Biochemist: The target is glutaredoxin 2, a bacterial redox protein: MGSTFLILYSKPGCHLCEGLQEKLTQVNQPKFILEIRDITTREDWFAVYQYEIPVLCQKLQDREKPLPRLSPRASVKQLEQMLQKYLI

The starting binder is a nanobody, numbered sequentially rather than by an antibody scheme: QVQLQESGGGLVQAGGSLRLSCAASGFTVSDNPMGWYRQAPGKEREFVAAIARLGIQMYADSVKGRFTISRDNAKNTVYLQMNSLKPEDTAVYYCAAYLIEGDFRETYWGQGTQVTVSS

Predicted structure:
């Protein structure tokens, strides 16, 4: 199977985004490649996501699957469990 | 079924105005982000304008002050008012909708409407 690709929609100064990104760096399993998308650099991302960030998606060829939102207090283990359950 | 139908394109002289319409069916325009893009021959499709769910409007730098995006929720329609048109605005203009269907975020496109600005 090919690699798993994740997208994190984010912006500078978003503390919740920074927290999620930090936890993602600590995930051991599953393995993935993470793309950070700064919504301030693209008008279409800003229009879609400015009131939604952080948004974590699985990138699947030409589609994106939004993943469930976790509490900002969720542990790295809870993040790993969510990824293992919802990644396809 | 989700459908987007653009209209209002045509031939206009530089300095003129056109109003594009995007009639939507199968979803509610006011509940979703909507946008306009354009594609000139031999170029990549580029962003023109967007209106977010909450009504905030965004524009590409090249059209700011000349173009206005708006919506009419009763007609389920999005508009692009284009003023002070220039030959470089010549392109096919596409309406876009950003929806969630099932588990996936999907972008829907209309068929496009041709805008030609003569010098």
């Amino acid at each position: 199977m090919g690699s798993t690709f994740l997208i994190l929609y984010s912006k500078p100064g978003c503390h919740l985004c920074e927290g999620l990104q930090e936890k993602l760096t600590q995930v051991n399993q599953p393995k993935f490649i993470l793309e950070i998308r700064d919504i301030t650099t693209r008008e279409d991302w800003f229009a879609v996501y400015q009131y939604e960030i952080p948004v974590l998606c699985q990138k699947l060829q030409d589609r994106e699957k939004p993943l469930p939102r976790l509490s900002p207090r969720a542990s790295v283990k809870q993040l790993e469990q969510m990824l293992q359950k919802y990644l396809i | 079924q989700v459908q987007l139908q653009e209209s209002g394109g045509g031939l206009v002289q530089a300095g003129g105005s056109l109003r594009l319409s995007c009639a939507a069916s199968g979803f509610t325009v006011s509940d979703n982000p909507m946008g306009w893009y354009r594609q000139a021959p031999g170029k990549e499709r580029e962003f023109v304008a967007a209106i977010a769910r909450l009504g905030i409007q965004m524009y590409a730098d090249s059209v700011k002050g000349r173009f206005t995006i708006s919506r009419d929720n009763a007609k389920n329609t999005v508009y692009l008012q284009m003023n002070s048109l220039k030959p470089e605005d010549t392109a096919v203009y596409y309406c876009a909708a950003y929806l969630i269907e099932g588990d996936f975020r999907e972008t829907y496109w209309g068929q496009g409407t041709q805008v030609t600005v003569s010098s």

Where does it sit?

Structural biologist: Its CDR2 covers the target's helix and loop from E43 to E52, while CDR3 reaches that helix and the strands around L60 and R63 to K65. Every structure and outcome here is computed, not measured.

Biochemist: What comes of Y98H+F104E in the binder's CDR3? Y98 rests on target V48, and F104 on L60, R63 and K65.

Structural biologist: The modelled interaction gets much weaker, with no reliable placement. Shrinking one aromatic and replacing another with a charge probably costs hydrophobic packing, though the effects can't be separated.

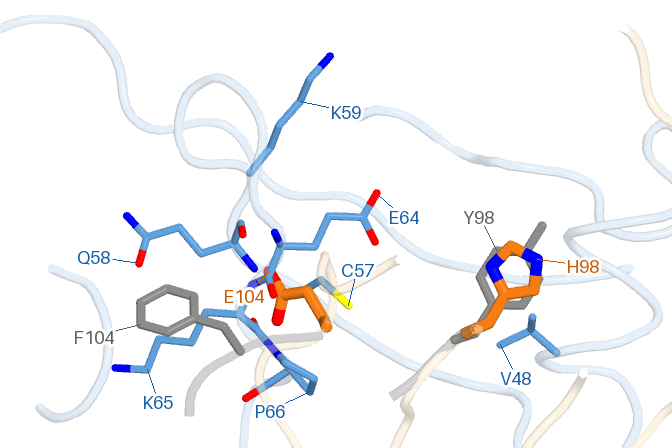
Y98H+F104E overlaid on the parent's pose near target V48 and K65, with old side chains gray, new ones orange and target residues blue. Dashes in these pictures mark polar contacts in a single prediction; some don't hold up in repeat predictions, and the text doesn't count them.

Biochemist: And A52M, where the CDR2 alanine grazes target A47 and Q50?

Structural biologist: This is expected to be a far weaker binder, and its position is uncertain. There may be little room for a long side chain.

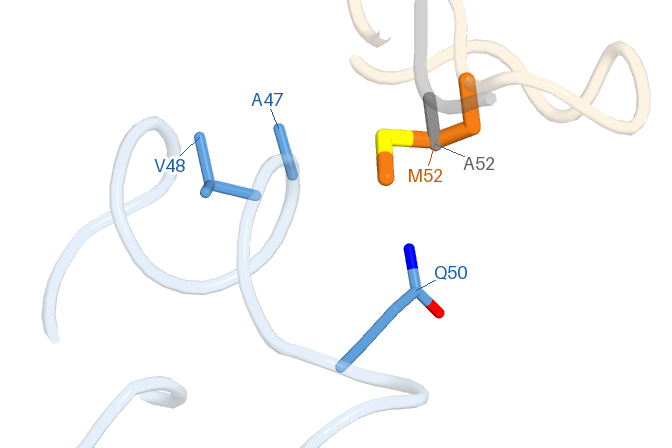
A52M beside target A47, V48 and Q50.

Biochemist: What about A50K+R105F? In CDR2, A50 brushes target A47. In CDR3, R105 lies against V48, hydrogen-bonds to Y49 and pairs backbone to backbone with E64.

Structural biologist: Predicted binding weakens greatly, leaving no trustworthy arrangement. Lysine could crowd the helix, and phenylalanine lacks arginine's side-chain hydrogen bonding; either might matter.

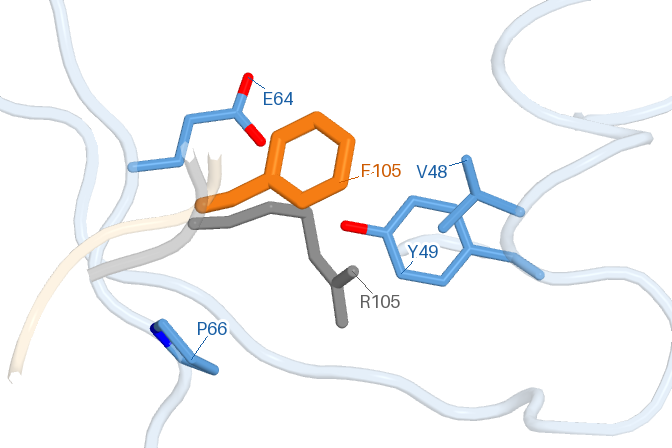
R105F among target V48, Y49, E64 and P66.

Biochemist: How does A52Q+I56L fare in CDR2? A52 skims target A47 and Q50, and I56 leans on Y51.

Structural biologist: The modelled interaction gets weaker, without a dependable placement. Crowding at 52 would fit both glutamine and methionine, but leucine's different branching may contribute.

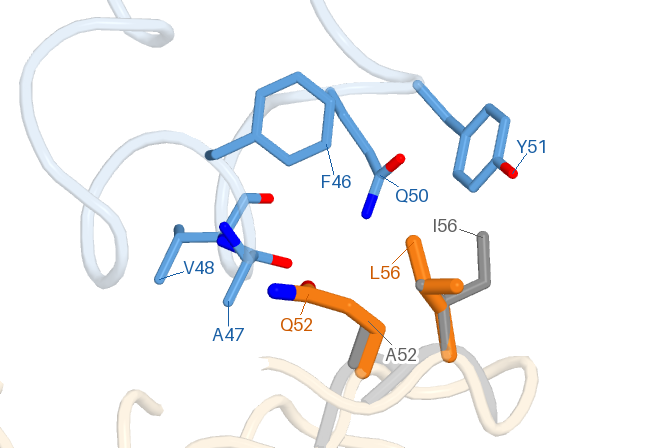
A52Q+I56L overlaid on the parent's pose near target A47, Q50 and Y51.

Biochemist: Take Q57P+D103G. Q57 in CDR2 has no consistent target contact, while D103 in CDR3 sits against K65.

Structural biologist: This design is expected to be a much stronger binder and becomes the parent. P57 makes no lasting contact either, G103 only grazes target E64, K65 and P66, and binder A52 now packs against Y51. Proline may steady CDR2, or glycine may relax the CDR3 turn; neither edit is isolated.

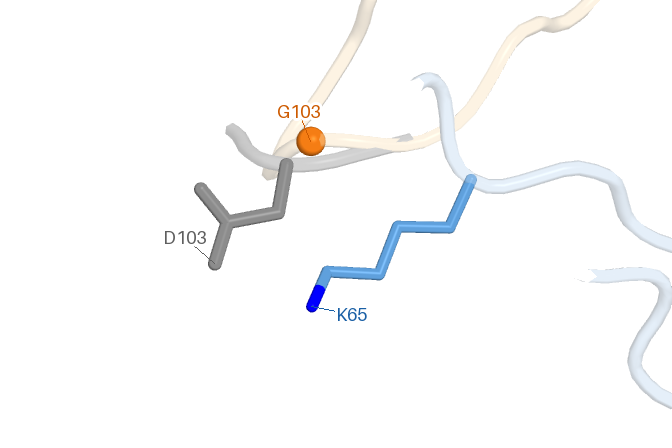
D103G beside target K65.

Biochemist: What does G103A do to that lightly touching glycine?

Structural biologist: It weakens the modelled interaction, although alanine packs against target K65. The loop may favor a backbone shape that glycine adopts more easily.

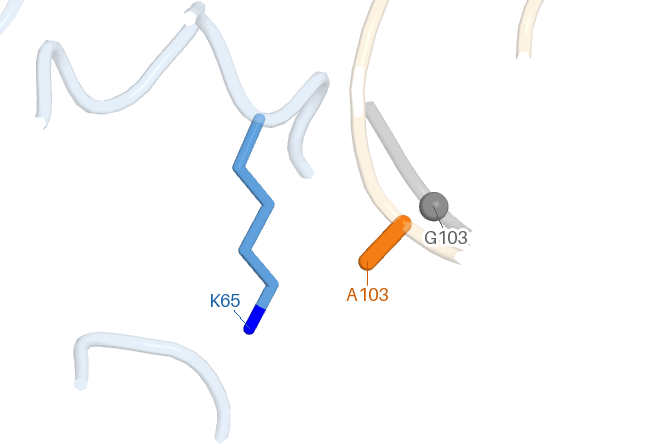
G103A beside target K65.

Biochemist: And R105Q? In this parent, R105's main contact is its backbone hydrogen bond with target E64.

Structural biologist: A weaker binder is expected. That bond survives and binder I100 gains packing on P66, so the contacts don't explain the decline. Arginine's charge may suit this acidic neighborhood.

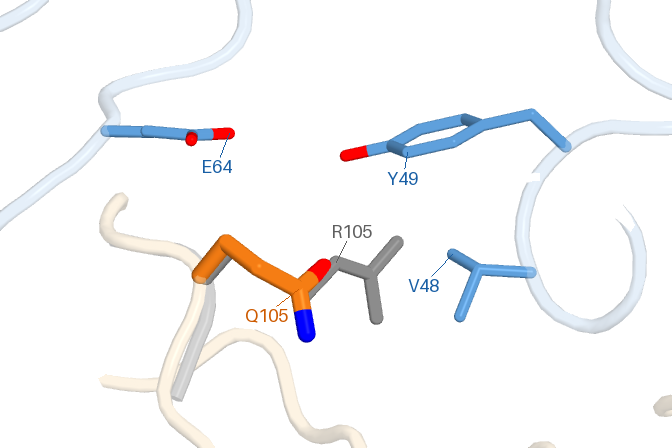
R105Q near target V48, Y49 and E64.

Biochemist: What if R105F alone replaces that partner of E64?

Structural biologist: The modelled interaction gets far weaker. Phenylalanine keeps the backbone bond and nestles against target Y49, V55, C57 and P66. Binder I100 also meets P66, but binder L54 loses its packing on Y51. Accommodating the ring may shift the nanobody at CDR2's expense.

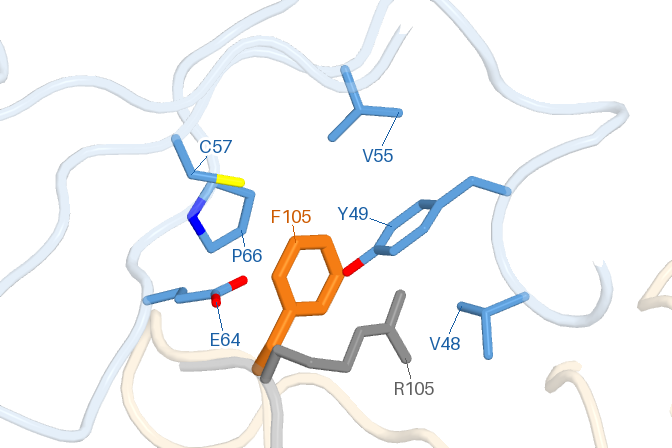
R105F among target Y49, V55, C57 and P66.

Biochemist: Consider Y98F+E106R in CDR3. Y98 contacts target V48, and E106 forms a salt bridge with R63.

Structural biologist: Expected binding is much weaker, and no clear placement emerges. Reversing the charge probably repels R63, though losing tyrosine's hydroxyl could also hurt.

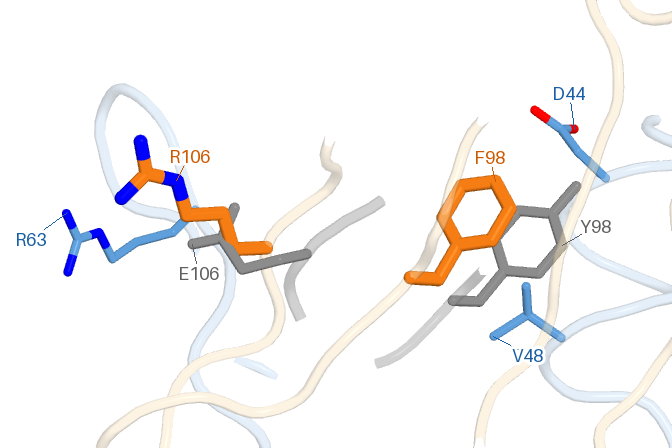
Y98F+E106R near target D44, V48 and R63.

Biochemist: How about M58S+E101V? M58 in CDR2 lies across target E43, F46 and A47, while E101 in CDR3 hardly reaches R63.

Structural biologist: The modelled interaction is about unchanged, so the parent stays. Serine just brushes A47 and Q50, valine remains marginal at R63, and binder A50 settles against A47. That contact might offset the lost methionine packing, or the edits might cancel.

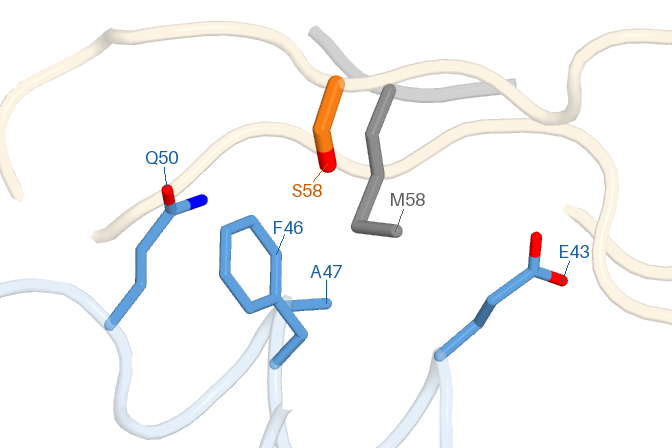
M58S near target E43, F46, A47 and Q50.

Biochemist: What follows from R105E+E106D, at the backbone bond to target E64 and the salt bridge to R63?

Structural biologist: A far weaker binder is predicted, with its position unresolved. Glutamate may be repelled by E64, and the shorter aspartate may struggle to reach R63.

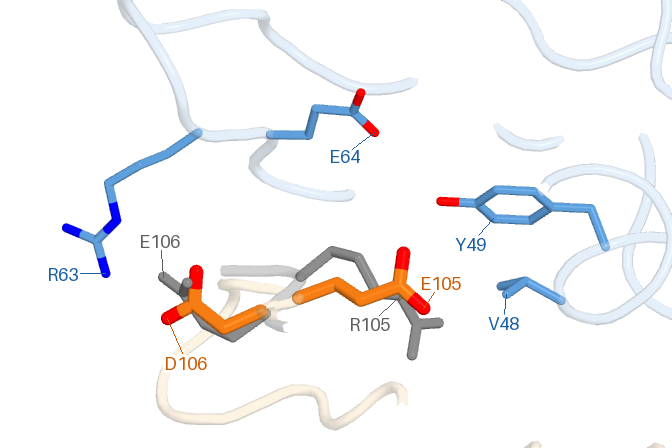
R105E+E106D overlaid on the parent's pose near target R63 and E64.

Biochemist: And F104I? The parent's ring rests against target L60, R63, E64 and K65.

Structural biologist: The modelled interaction weakens sharply, and the nanobody has no reliable placement. Hydrophobicity alone seems insufficient: a broad, flat ring probably covers these strands as branched isoleucine cannot.

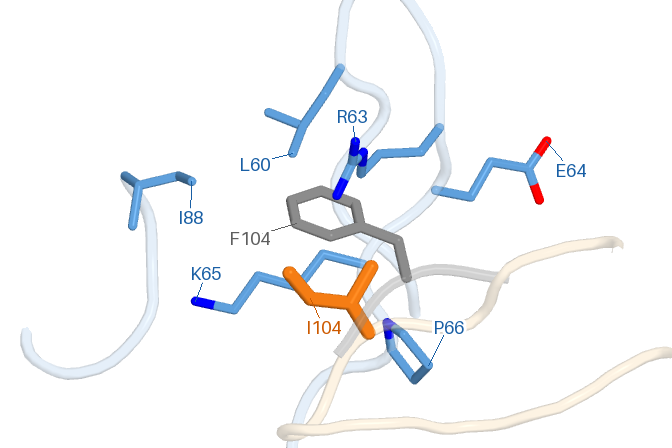
F104I among target L60, R63, E64 and K65.

Biochemist: What about L54V, where the CDR2 leucine sits on target Y51?

Structural biologist: It is expected to be a stronger binder and becomes the parent. Valine also packs against Y51, so the contacts offer no clear explanation. Perhaps a shorter, less flexible side chain fits the ring more easily.

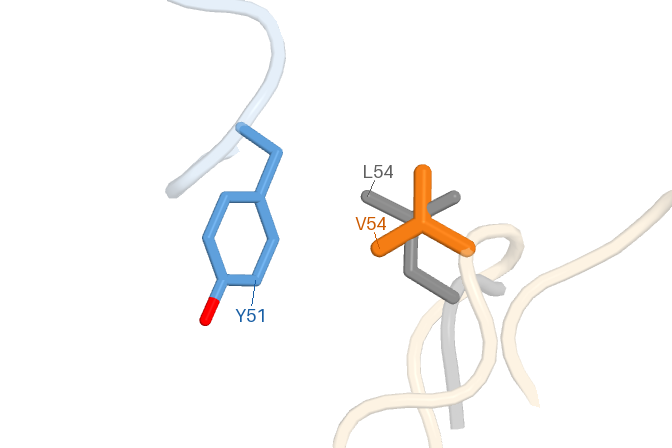
L54V beside target Y51.

Biochemist: How does G103N do, where glycine skims target E64, K65 and P66?

Structural biologist: Predicted binding gets much weaker, despite the same faint contacts. Together with alanine's result, this suggests the loop needs glycine's flexibility or small size.

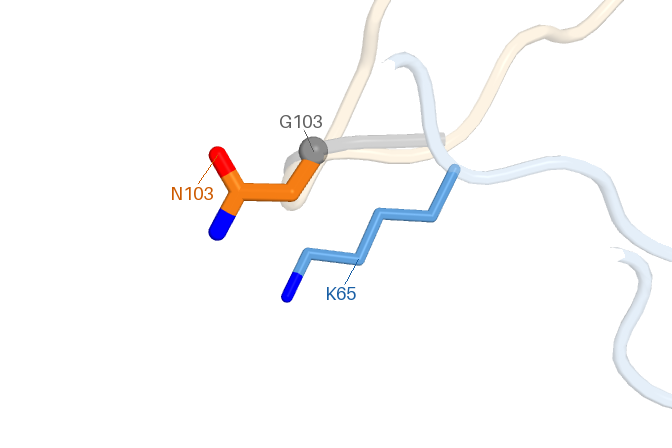
G103N beside target K65.

Biochemist: And M58S+R105L? M58 covers target E43, F46 and A47, and R105 has its backbone bond to E64.

Structural biologist: The modelled interaction gets far weaker. Serine only grazes F46 and Q50, while leucine retains the bond. Earlier results make arginine's loss a likely cause, but reduced helix packing may add to it.

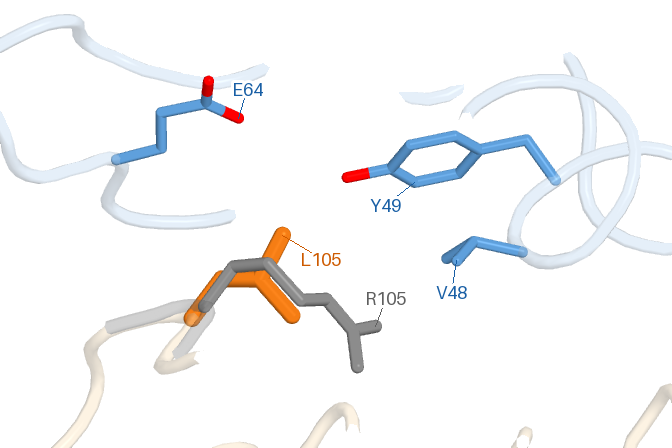
R105L near target V48, Y49 and E64.

Biochemist: What does E101V do by itself, given glutamate's glancing contact with target R63?

Structural biologist: The modelled interaction gets stronger, and the edit is kept. Valine hardly touches R63 either, so the contacts don't account for it. Removing a negative charge near an acidic site might help. The result also hints that M58S masked a benefit in their earlier pairing.

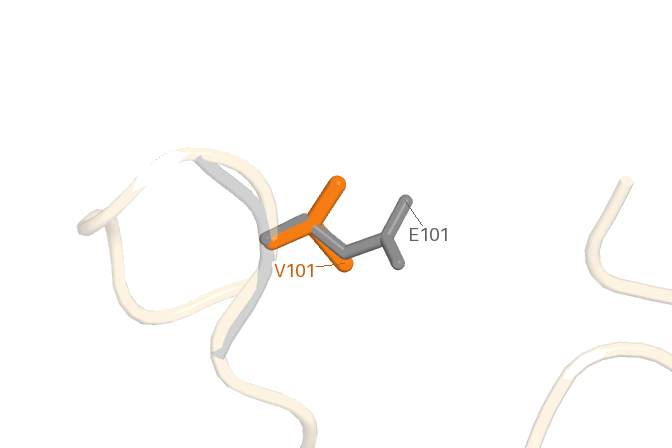
E101V, with no target residue close enough to be drawn.

Biochemist: Which design is best overall?

Structural biologist: The one carrying L54V+Q57P+E101V+D103G, expected to be a much stronger binder than the start, with a confidently predicted interface: QVQLQESGGGLVQAGGSLRLSCAASGFTVSDNPMGWYRQAPGKEREFVAAIARVGIPMYADSVKGRFTISRDNAKNTVYLQMNSLKPEDTAVYYCAAYLIVGGFRETYWGQGTQVTVSS

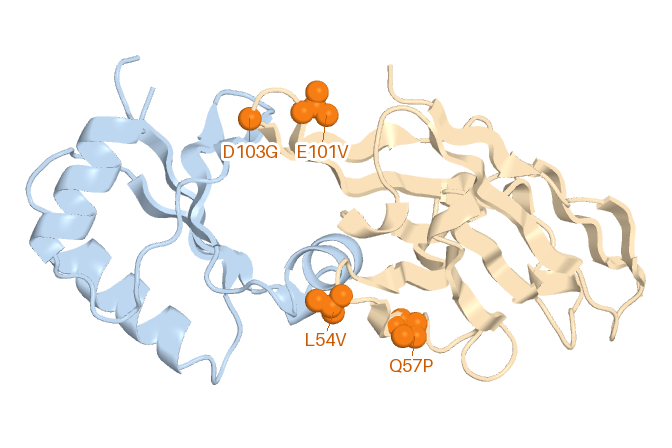
The final complex, with the target pale blue, the binder pale orange and side chains that differ from the start as orange spheres.

Biochemist: So what does this target want from a binder?

Structural biologist: Along the target's strands, the predictions favor aromatic F104 against L60, R63 and K65, acidic E106 opposite R63, and arginine at 105, even though other residues can make its backbone bond to E64. On the helix, binder P33 and Y98 cover V48, framework F47 meets E43, and M58 spans E43, F46 and A47. At the target's loop, compact hydrophobic A52, V54 and I56 gather around Y51, while binder R53 forms a salt bridge with E52. P33, F47 and R53 are never varied, so their roles rest on contacts alone.

At the margins, the predictions favor glycine at 103 and valine at 101, with proline at 57 carried along but never tested alone. They argue against enlarging 52 or 103, removing the ring at 104, or replacing the arginine at 105, even when the replacement makes more contact.